Shaping a nanobody against a dinitrogenase iron-molybdenum cofactor biosynthesis domain-containing protein

Our target is a bacterial dinitrogenase iron-molybdenum cofactor biosynthesis domain-containing protein: MTLHKIAIPILGEEIVPRFDLTTEVIILTTVNDSDIQDKKIIVLPRSSSDELCHTLLAQDINTLICGAIEDEYYEFLKWKKIKVFDGVSGAWASAFKRWQTQTLNPGDILFTRMVEGNFI

Our starting binder is a nanobody of 119 residues: EVQLVESGGGVVQPGGSLRLSCAASGSRSRVLEWYWYRQAAGIERELIATIDLVRLTKYVDSVKGRFTISRDNSENTMYLQMNSLRAEDTGLYYCAARLSDGGDPPLYWGQGTLVTVSS

Modelled complex:
């Protein structure tokens, strides 16, 4: 049984569009890649790619789900053995659910559009 | 081709200071982590300081408080400020770097710069 820690840079209910503009990160600790054991939000002292990377390493993050990320930070995190789903936009909860069901892909656009009370 | 070029070595009296530099050229790749090593005569090469992309640093105990590693990403250059130098700091100082290349990055080495601490 292994804990898996997922980090998602957020702004409210949405994934932050840019990694470097992150001020809050939600960290989800899961068991067997499905059940949430813990959920917490970390507020960064400033928005910067350096600060976010420092937080990800200090929190022993296994997977990052984020928006746009500069290539040098993507490669750094990959070298540190963090799995990165980049270019993801929309609700963070939707992205997490896709991760749980192994249907999340880099670049996924997870916004929904309402048409008379129905999703399209 | 990737080249690492050290500079700043020389002869200095005990208690003195030196600033070493290492510049990476021949690639647009980003340096993921920089390393300073040193080697005294008859001793194995020793890692003494590291700095990664997000400027997290590590030092061996023998240099903590005396040496400071830093990096300038715009110039693709790393530095080692060496203060309060002692005779036992004498040796050949090598820089090393891991560059981003989209895979398992190899470690690149400089040729070394000599530091001599003597009266």
């Amino acid at each position: 049984m292994t804990l898996h820690k997922i980090a998602i840079p957020i702004l409210g209910e949405e994934i932050v569009p840019r990694f470097d503009l992150t001020t809050e990160v939600i960290i989800l600790t899961t068991v067997n890649d499905s059940d949430i054991q813990d959920k917490k939000i970390i507020v960064l002292p400033r928005s910067s790619s350096d600060e976010l990377c420092h937080t990800l390493l200090a929190q022993d993050i296994n997977t990052l789900i984020c928006g746009a990320i500069e290539d040098e930070y993507y490669e750094f995190l990959k070298w540190k053995k963090i799995k990165v789903f980049d270019g993801v936009s929309g609700a963070w909860a939707s992205a997490f659910k896709r991760w749980q069901t192994q249907t999340l892909n880099p670049g996924d656009i997870l916004f929904t559009r309402m048409v008379e009370g129905n999703f399209i | 081709e990737v080249q690492l070029v050290e500079s700043g070595g020389g002869v200095v009296q005990p208690g003195g200071s030196l600033r070493l530099s290492c510049a990476a050229s021949g690639s647009r790749s980003r340096v993921l982590e920089w390393y300073w090593y040193r080697q005294a005569a008859g001793i194995e090469r020793e890692l003494i300081a590291t700095i990664d992309l997000v400027r997290l640093t590590k030092y061996v105990d023998s240099v903590k408080g005396r040496f400071t590693i830093s990096r300038d990403n715009s110039e693709n250059t790393m530095y080692l400020q060496m203060n309060s130098l002692r005779a036992e700091d004498t040796g050949l100082y090598y820089c090393a770097a891991r560059l981003s290349d989209g895979g398992d990055p190899p470690l690149y080495w400089g040729q070394g710069t000599l530091v001599t601490v003597s009266s």

The site is helical. The binder's CDR2 lies against the target's Tyr73 and Phe76, with binder Arg55 forming a salt bridge to target Asp50, while CDR1 and CDR3 meet at the target's Trp79. Numbering runs sequentially along each chain, without an antibody scheme. All structures and binding effects here are computed rather than measured.

We begin in CDR2, with tyrosine in place of both Leu53 and Val54. Introduced into the binder, the pair severely compromises predicted affinity. Both original side chains rest on the target's Tyr73 and Phe76, and the mutant cannot be placed reliably. Two phenol rings may be too bulky here.

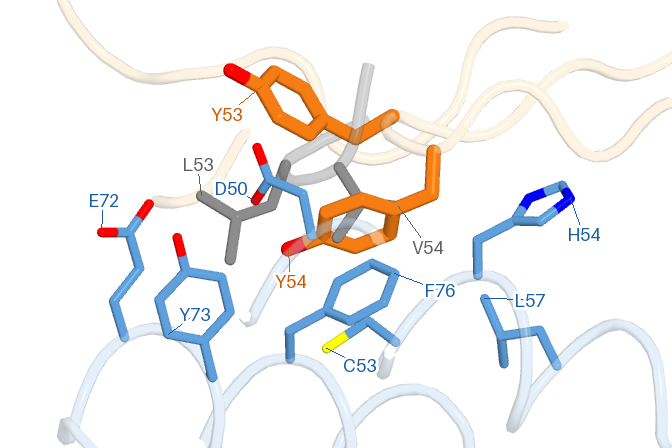
Tyrosines replace binder Leu53 and Val54 near target Tyr73 and Phe76, with old side chains gray, new ones orange and target residues blue. Each close-up shows one of several predicted models, with close polar atoms joined by dashes; only those that persist from model to model count as bonds in the text.

Next comes phenylalanine in place of Asp52 in CDR2, with histidine in place of Ser100 in CDR3. Modelled binding worsens sharply. In the parent sequence, these positions touch the target's Phe76 and Glu75, respectively. A ring beside Phe76 sounds attractive, but no dependable complex emerges, and either swap could be responsible.

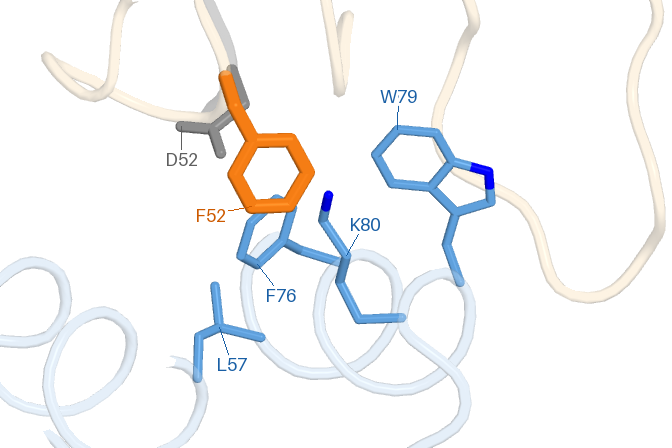
Phenylalanine replaces binder Asp52, overlaid on the earlier pose near target Phe76, Trp79 and Lys80.

Now take glycine in place of Glu33 in CDR1 and serine in place of Gly102 in CDR3. In silico, affinity declines. Gly33 only grazes the target's Trp79, where glutamate lay against it, and Ser102 makes no lasting contact. Binder Asp52 gains a salt bridge to target Lys80, but binder Ser100 leaves target Glu75. Uncovering the tryptophan plausibly contributes to the loss.

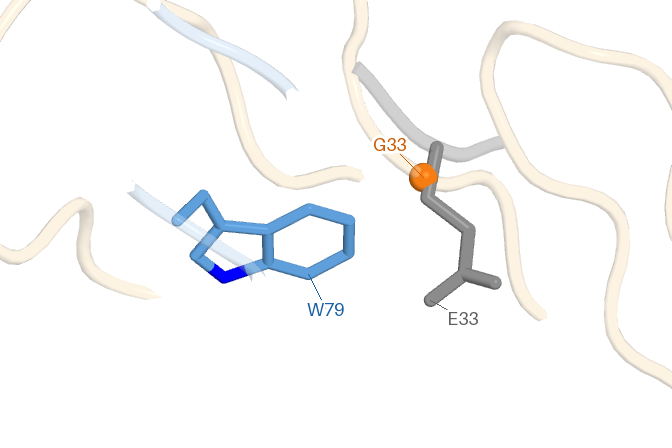
Glycine replaces binder Glu33 beside target Trp79.

Asparagine in place of Arg30, in CDR1, is likely beneficial for binding. Both side chains sit against the target's Glu72, so the contacts do not explain the gain. The arginine makes no salt bridge there, and perhaps a shorter, neutral residue is easier to accommodate. This mutant becomes the parent sequence.

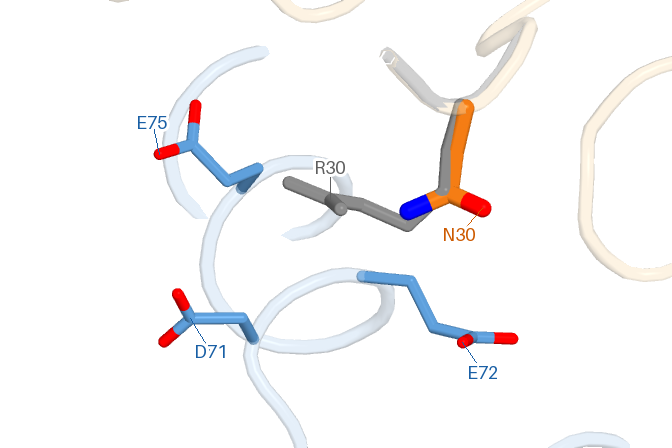
Asparagine replaces binder Arg30 near target Asp71, Glu72 and Glu75.

With isoleucine in place of both Leu32 in CDR1 and Asp52, the binder is predicted to hold the target far more loosely. Leu32 ordinarily spans the target's Glu75, Phe76 and Trp79, and Asp52 adjoins that same phenylalanine. The mutant has no convincing placement, so extra hydrophobicity alone seems insufficient.

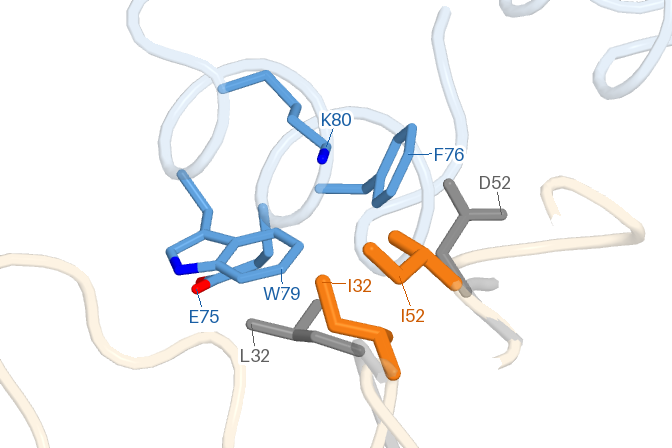
Isoleucines replace binder Leu32 and Asp52, overlaid on the earlier pose near target Phe76 and Trp79.

Phenylalanine in place of Leu32, introduced with valine in place of Asp52, leaves computed affinity badly compromised. The packing around the target's Phe76 again gives way to an uncertain arrangement. Every mutant that removes binder Asp52 fares this way, which suggests that it matters, although each carries a second swap.

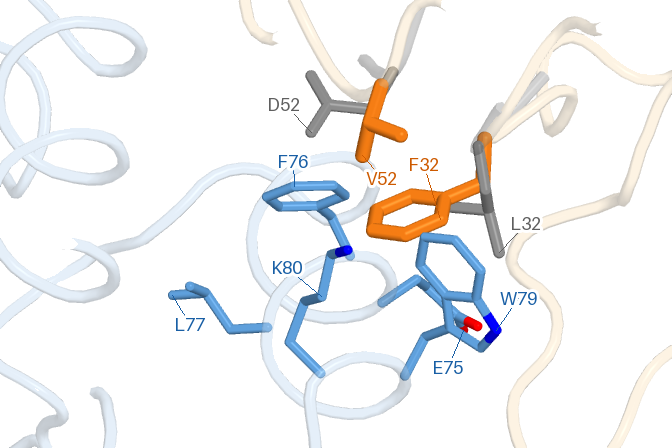
Phenylalanine and valine replace binder Leu32 and Asp52, overlaid on the earlier pose near target Phe76 and Trp79.

With isoleucine in place of Asp101, in CDR3, predicted binding worsens. Neither residue touches the target consistently. Elsewhere, binder Asn30 gains a hydrogen bond to target Glu72, while binder Val54 loses target Tyr73, so the effect may be indirect.

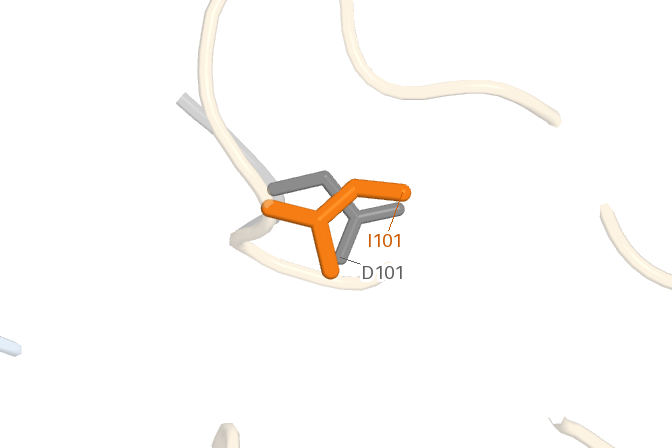
Isoleucine replaces binder Asp101, with no target residue near enough to draw.

Consider valine in place of Glu33 and phenylalanine in place of Tyr35, both in CDR1. In silico, affinity falls far below that of the parent sequence. Val33 still meets the target's Trp79, but position 35 loses its faint touch on that ring, and binder Pro105 comes away too. The original polar groups may help organize the loops around it.

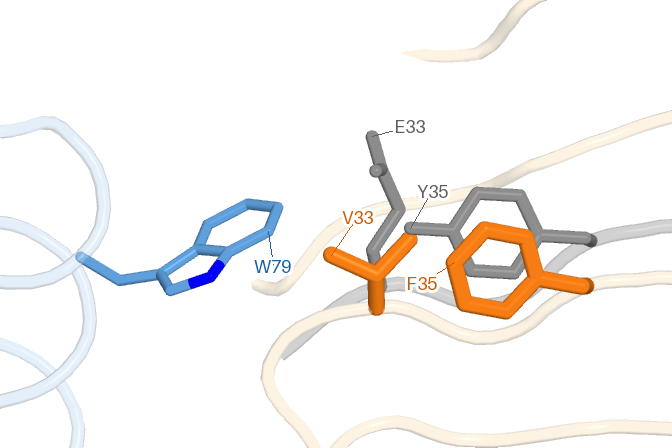
Valine and phenylalanine replace binder Glu33 and Tyr35 near target Trp79.

Methionine in place of Glu33, with arginine in place of Ser100, is likely detrimental to binding. Methionine keeps contact with the target's Trp79, but arginine, despite its complementary charge, gives up serine's contact with target Glu75. Binder Asp101 takes over from Pro105 against the tryptophan, and binder Asn30 gains a hydrogen bond to target Glu72, apparently without making up the difference.

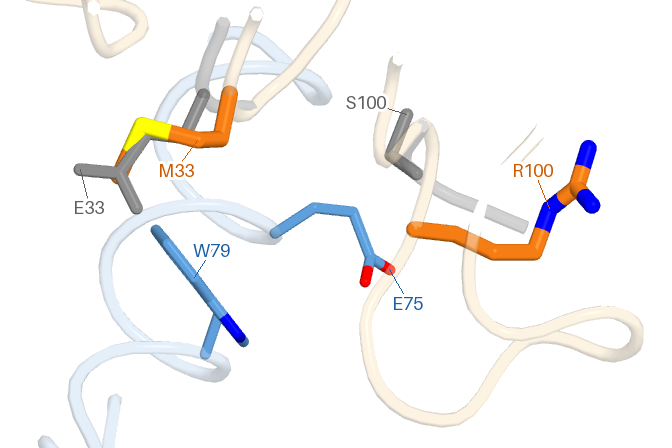
Methionine and arginine replace binder Glu33 and Ser100 near target Glu75 and Trp79.

Once we put lysine in place of Val54 and methionine in place of CDR3's Arg98, the binder is expected to bind much more loosely. Val54 nestles among the target's Asp50, Cys53, His54, Tyr73 and Phe76, while Arg98 leans on target Trp79. The mutant finds no trustworthy orientation. Burying lysine's charge is a plausible cause, though we cannot separate the swaps.

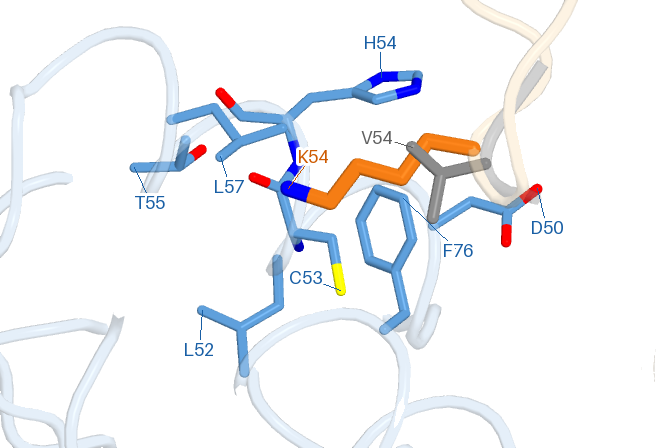
Lysine replaces binder Val54, overlaid on the earlier pose near target Asp50, Cys53, His54 and Phe76.

Introduced into CDR3, tyrosine in place of Arg98 and phenylalanine in place of Pro105 leave predicted affinity about the same. Both rings keep contact with the target's Trp79, Phe105 also reaches target Lys78, and binder Ser100 adds a hydrogen bond to target Glu75. More contact brings no clear benefit, and the parent sequence stays.

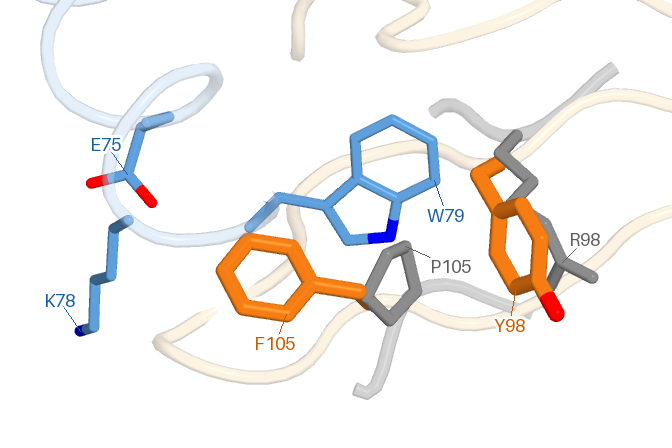
Tyrosine and phenylalanine replace binder Arg98 and Pro105 near target Glu75, Lys78 and Trp79.

With isoleucine in place of Val54 and threonine in place of Pro105, modelled binding improves. Isoleucine keeps valine's neighbors, although a backbone hydrogen bond to target His54 is absent in this model. Threonine stays on target Trp79, and binder Ser100 gains a hydrogen bond to target Glu75. One extra carbon may fill the pocket better, but either swap could be helping. Both enter the parent sequence.

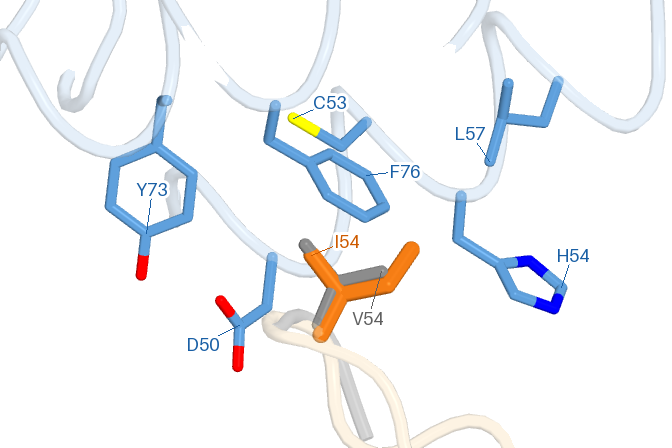
Isoleucine replaces binder Val54 among target Asp50, Cys53, His54, Tyr73 and Phe76.

Now we have threonine in place of Leu56 in CDR2, with isoleucine in place of Asp101. In silico, affinity improves over the parent sequence. Threonine merely brushes the target's His54, where leucine pressed against it, and Ile101 has no stable partner, so the contacts offer little explanation. Ile101 alone was unfavorable earlier, which points toward Thr56, but the background has changed too. We carry both forward.

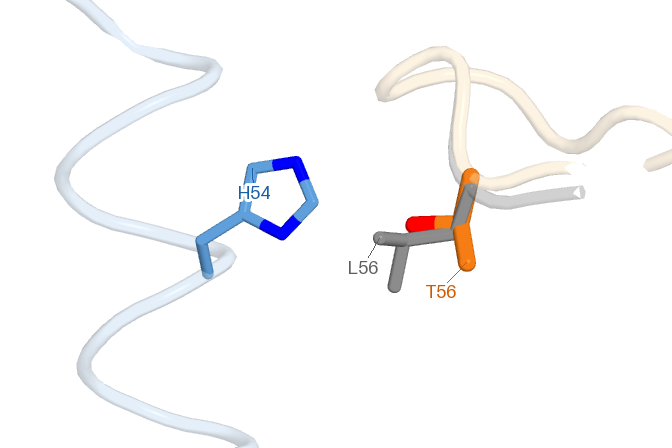
Threonine replaces binder Leu56 beside target His54.

Arginine in place of Ser29 in CDR1, with proline back in place of Thr105, is likely detrimental to binding. Unlike serine, arginine engages the target, forming a salt bridge to Asp71 and touching Glu75. Binder Asn30 and Ile101 also gain contacts. However, position 105 lets go of target Trp79, and binder Ser100 loses both its packing and its hydrogen bond with target Glu75. Those losses may outweigh the new bridge.

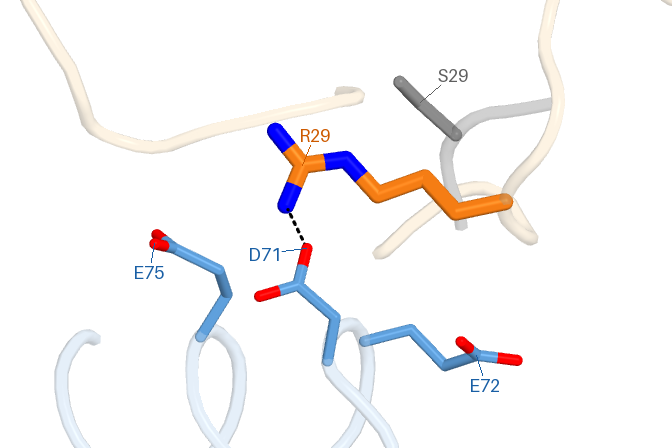
Arginine replaces binder Ser29 near target Asp71, Glu72 and Glu75, with the old binder overlaid on the new pose.

Given phenylalanine in place of Ile54 and asparagine in place of Thr56, the binder is predicted to bind far more weakly. In the parent sequence, Ile54 occupies its pocket with the backbone hydrogen bond to target His54 restored, while Thr56 is peripheral. The mutant has no well-defined placement. As with tyrosine earlier, a ring at binder position 54 is probably too large.

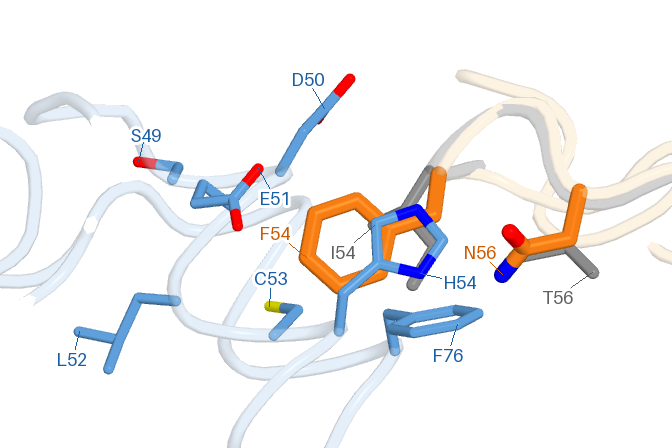
Phenylalanine and asparagine replace binder Ile54 and Thr56, overlaid on the earlier pose near target Asp50, Cys53, His54 and Phe76.

Introduced into CDR3, isoleucine in place of Asp104 roughly conserves computed affinity. Neither side chain has a persistent target contact, which fits that indifference, although binder Asn30 gains a hydrogen bond to target Glu72. We keep the aspartate.

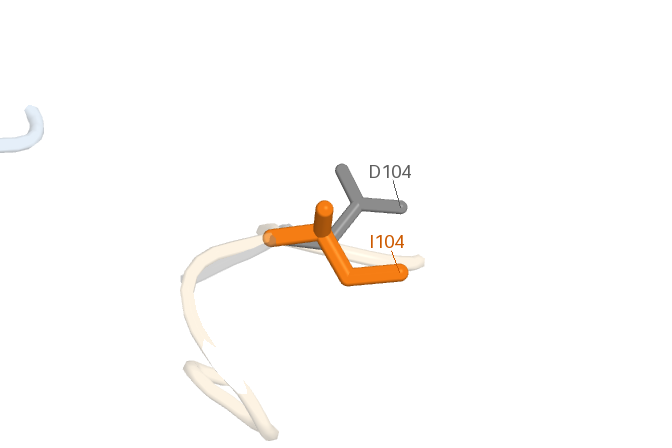
Isoleucine replaces binder Asp104, with no target residue close enough to show.

With threonine in place of Arg98, predicted binding holds. Threonine rests on the target's Trp79 as arginine does, suggesting that this contact needs neither length nor positive charge. The parent sequence is unchanged.

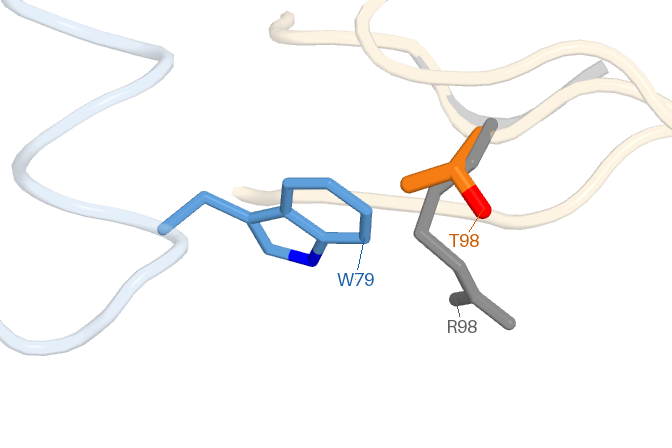
Threonine replaces binder Arg98 beside target Trp79.

The best design therefore carries Asn30, Ile54, Thr56, Ile101 and Thr105. It has a confidently modelled interface and is predicted to bind far better than the start: EVQLVESGGGVVQPGGSLRLSCAASGSRSNVLEWYWYRQAAGIERELIATIDLIRTTKYVDSVKGRFTISRDNSENTMYLQMNSLRAEDTGLYYCAARLSIGGDTPLYWGQGTLVTVSS

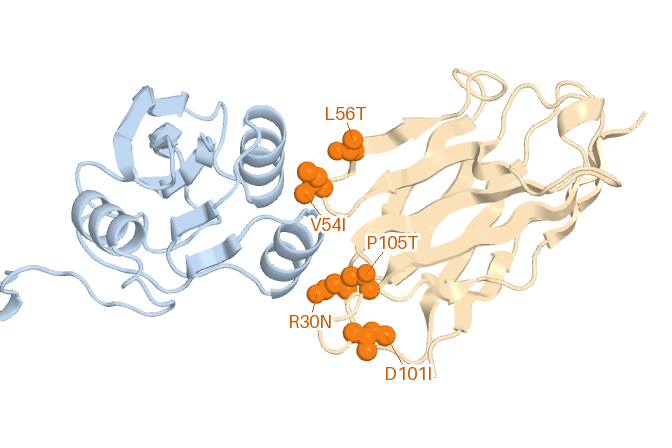
The whole final complex shows the target in pale blue and the binder in pale orange, with side chains that differ from the start as orange spheres.

So what does this target want? The predictions favor aliphatic side chains against its aromatic patch: binder Leu32 on the target's Phe76 and Trp79, and binder Leu53 and Ile54 on its Tyr73 and Phe76. They favor keeping the target's Trp79 surrounded, with glutamate at binder position 33, probably threonine at 105, and some freedom at 98. At the acidic rim, they favor binder Arg55 paired with target Asp50, and the binder's small, neutral Asn30 and Ser100 against target Glu72 and Glu75.

The predictions discourage rings or lysine at binder position 54, large residues at 100, and replacing Leu32, Glu33, Asp52 or Leu53, although all those warnings come from paired swaps. They also suggest that a new salt bridge at the edge is a poor trade for established contacts with the target's Glu75 and Trp79.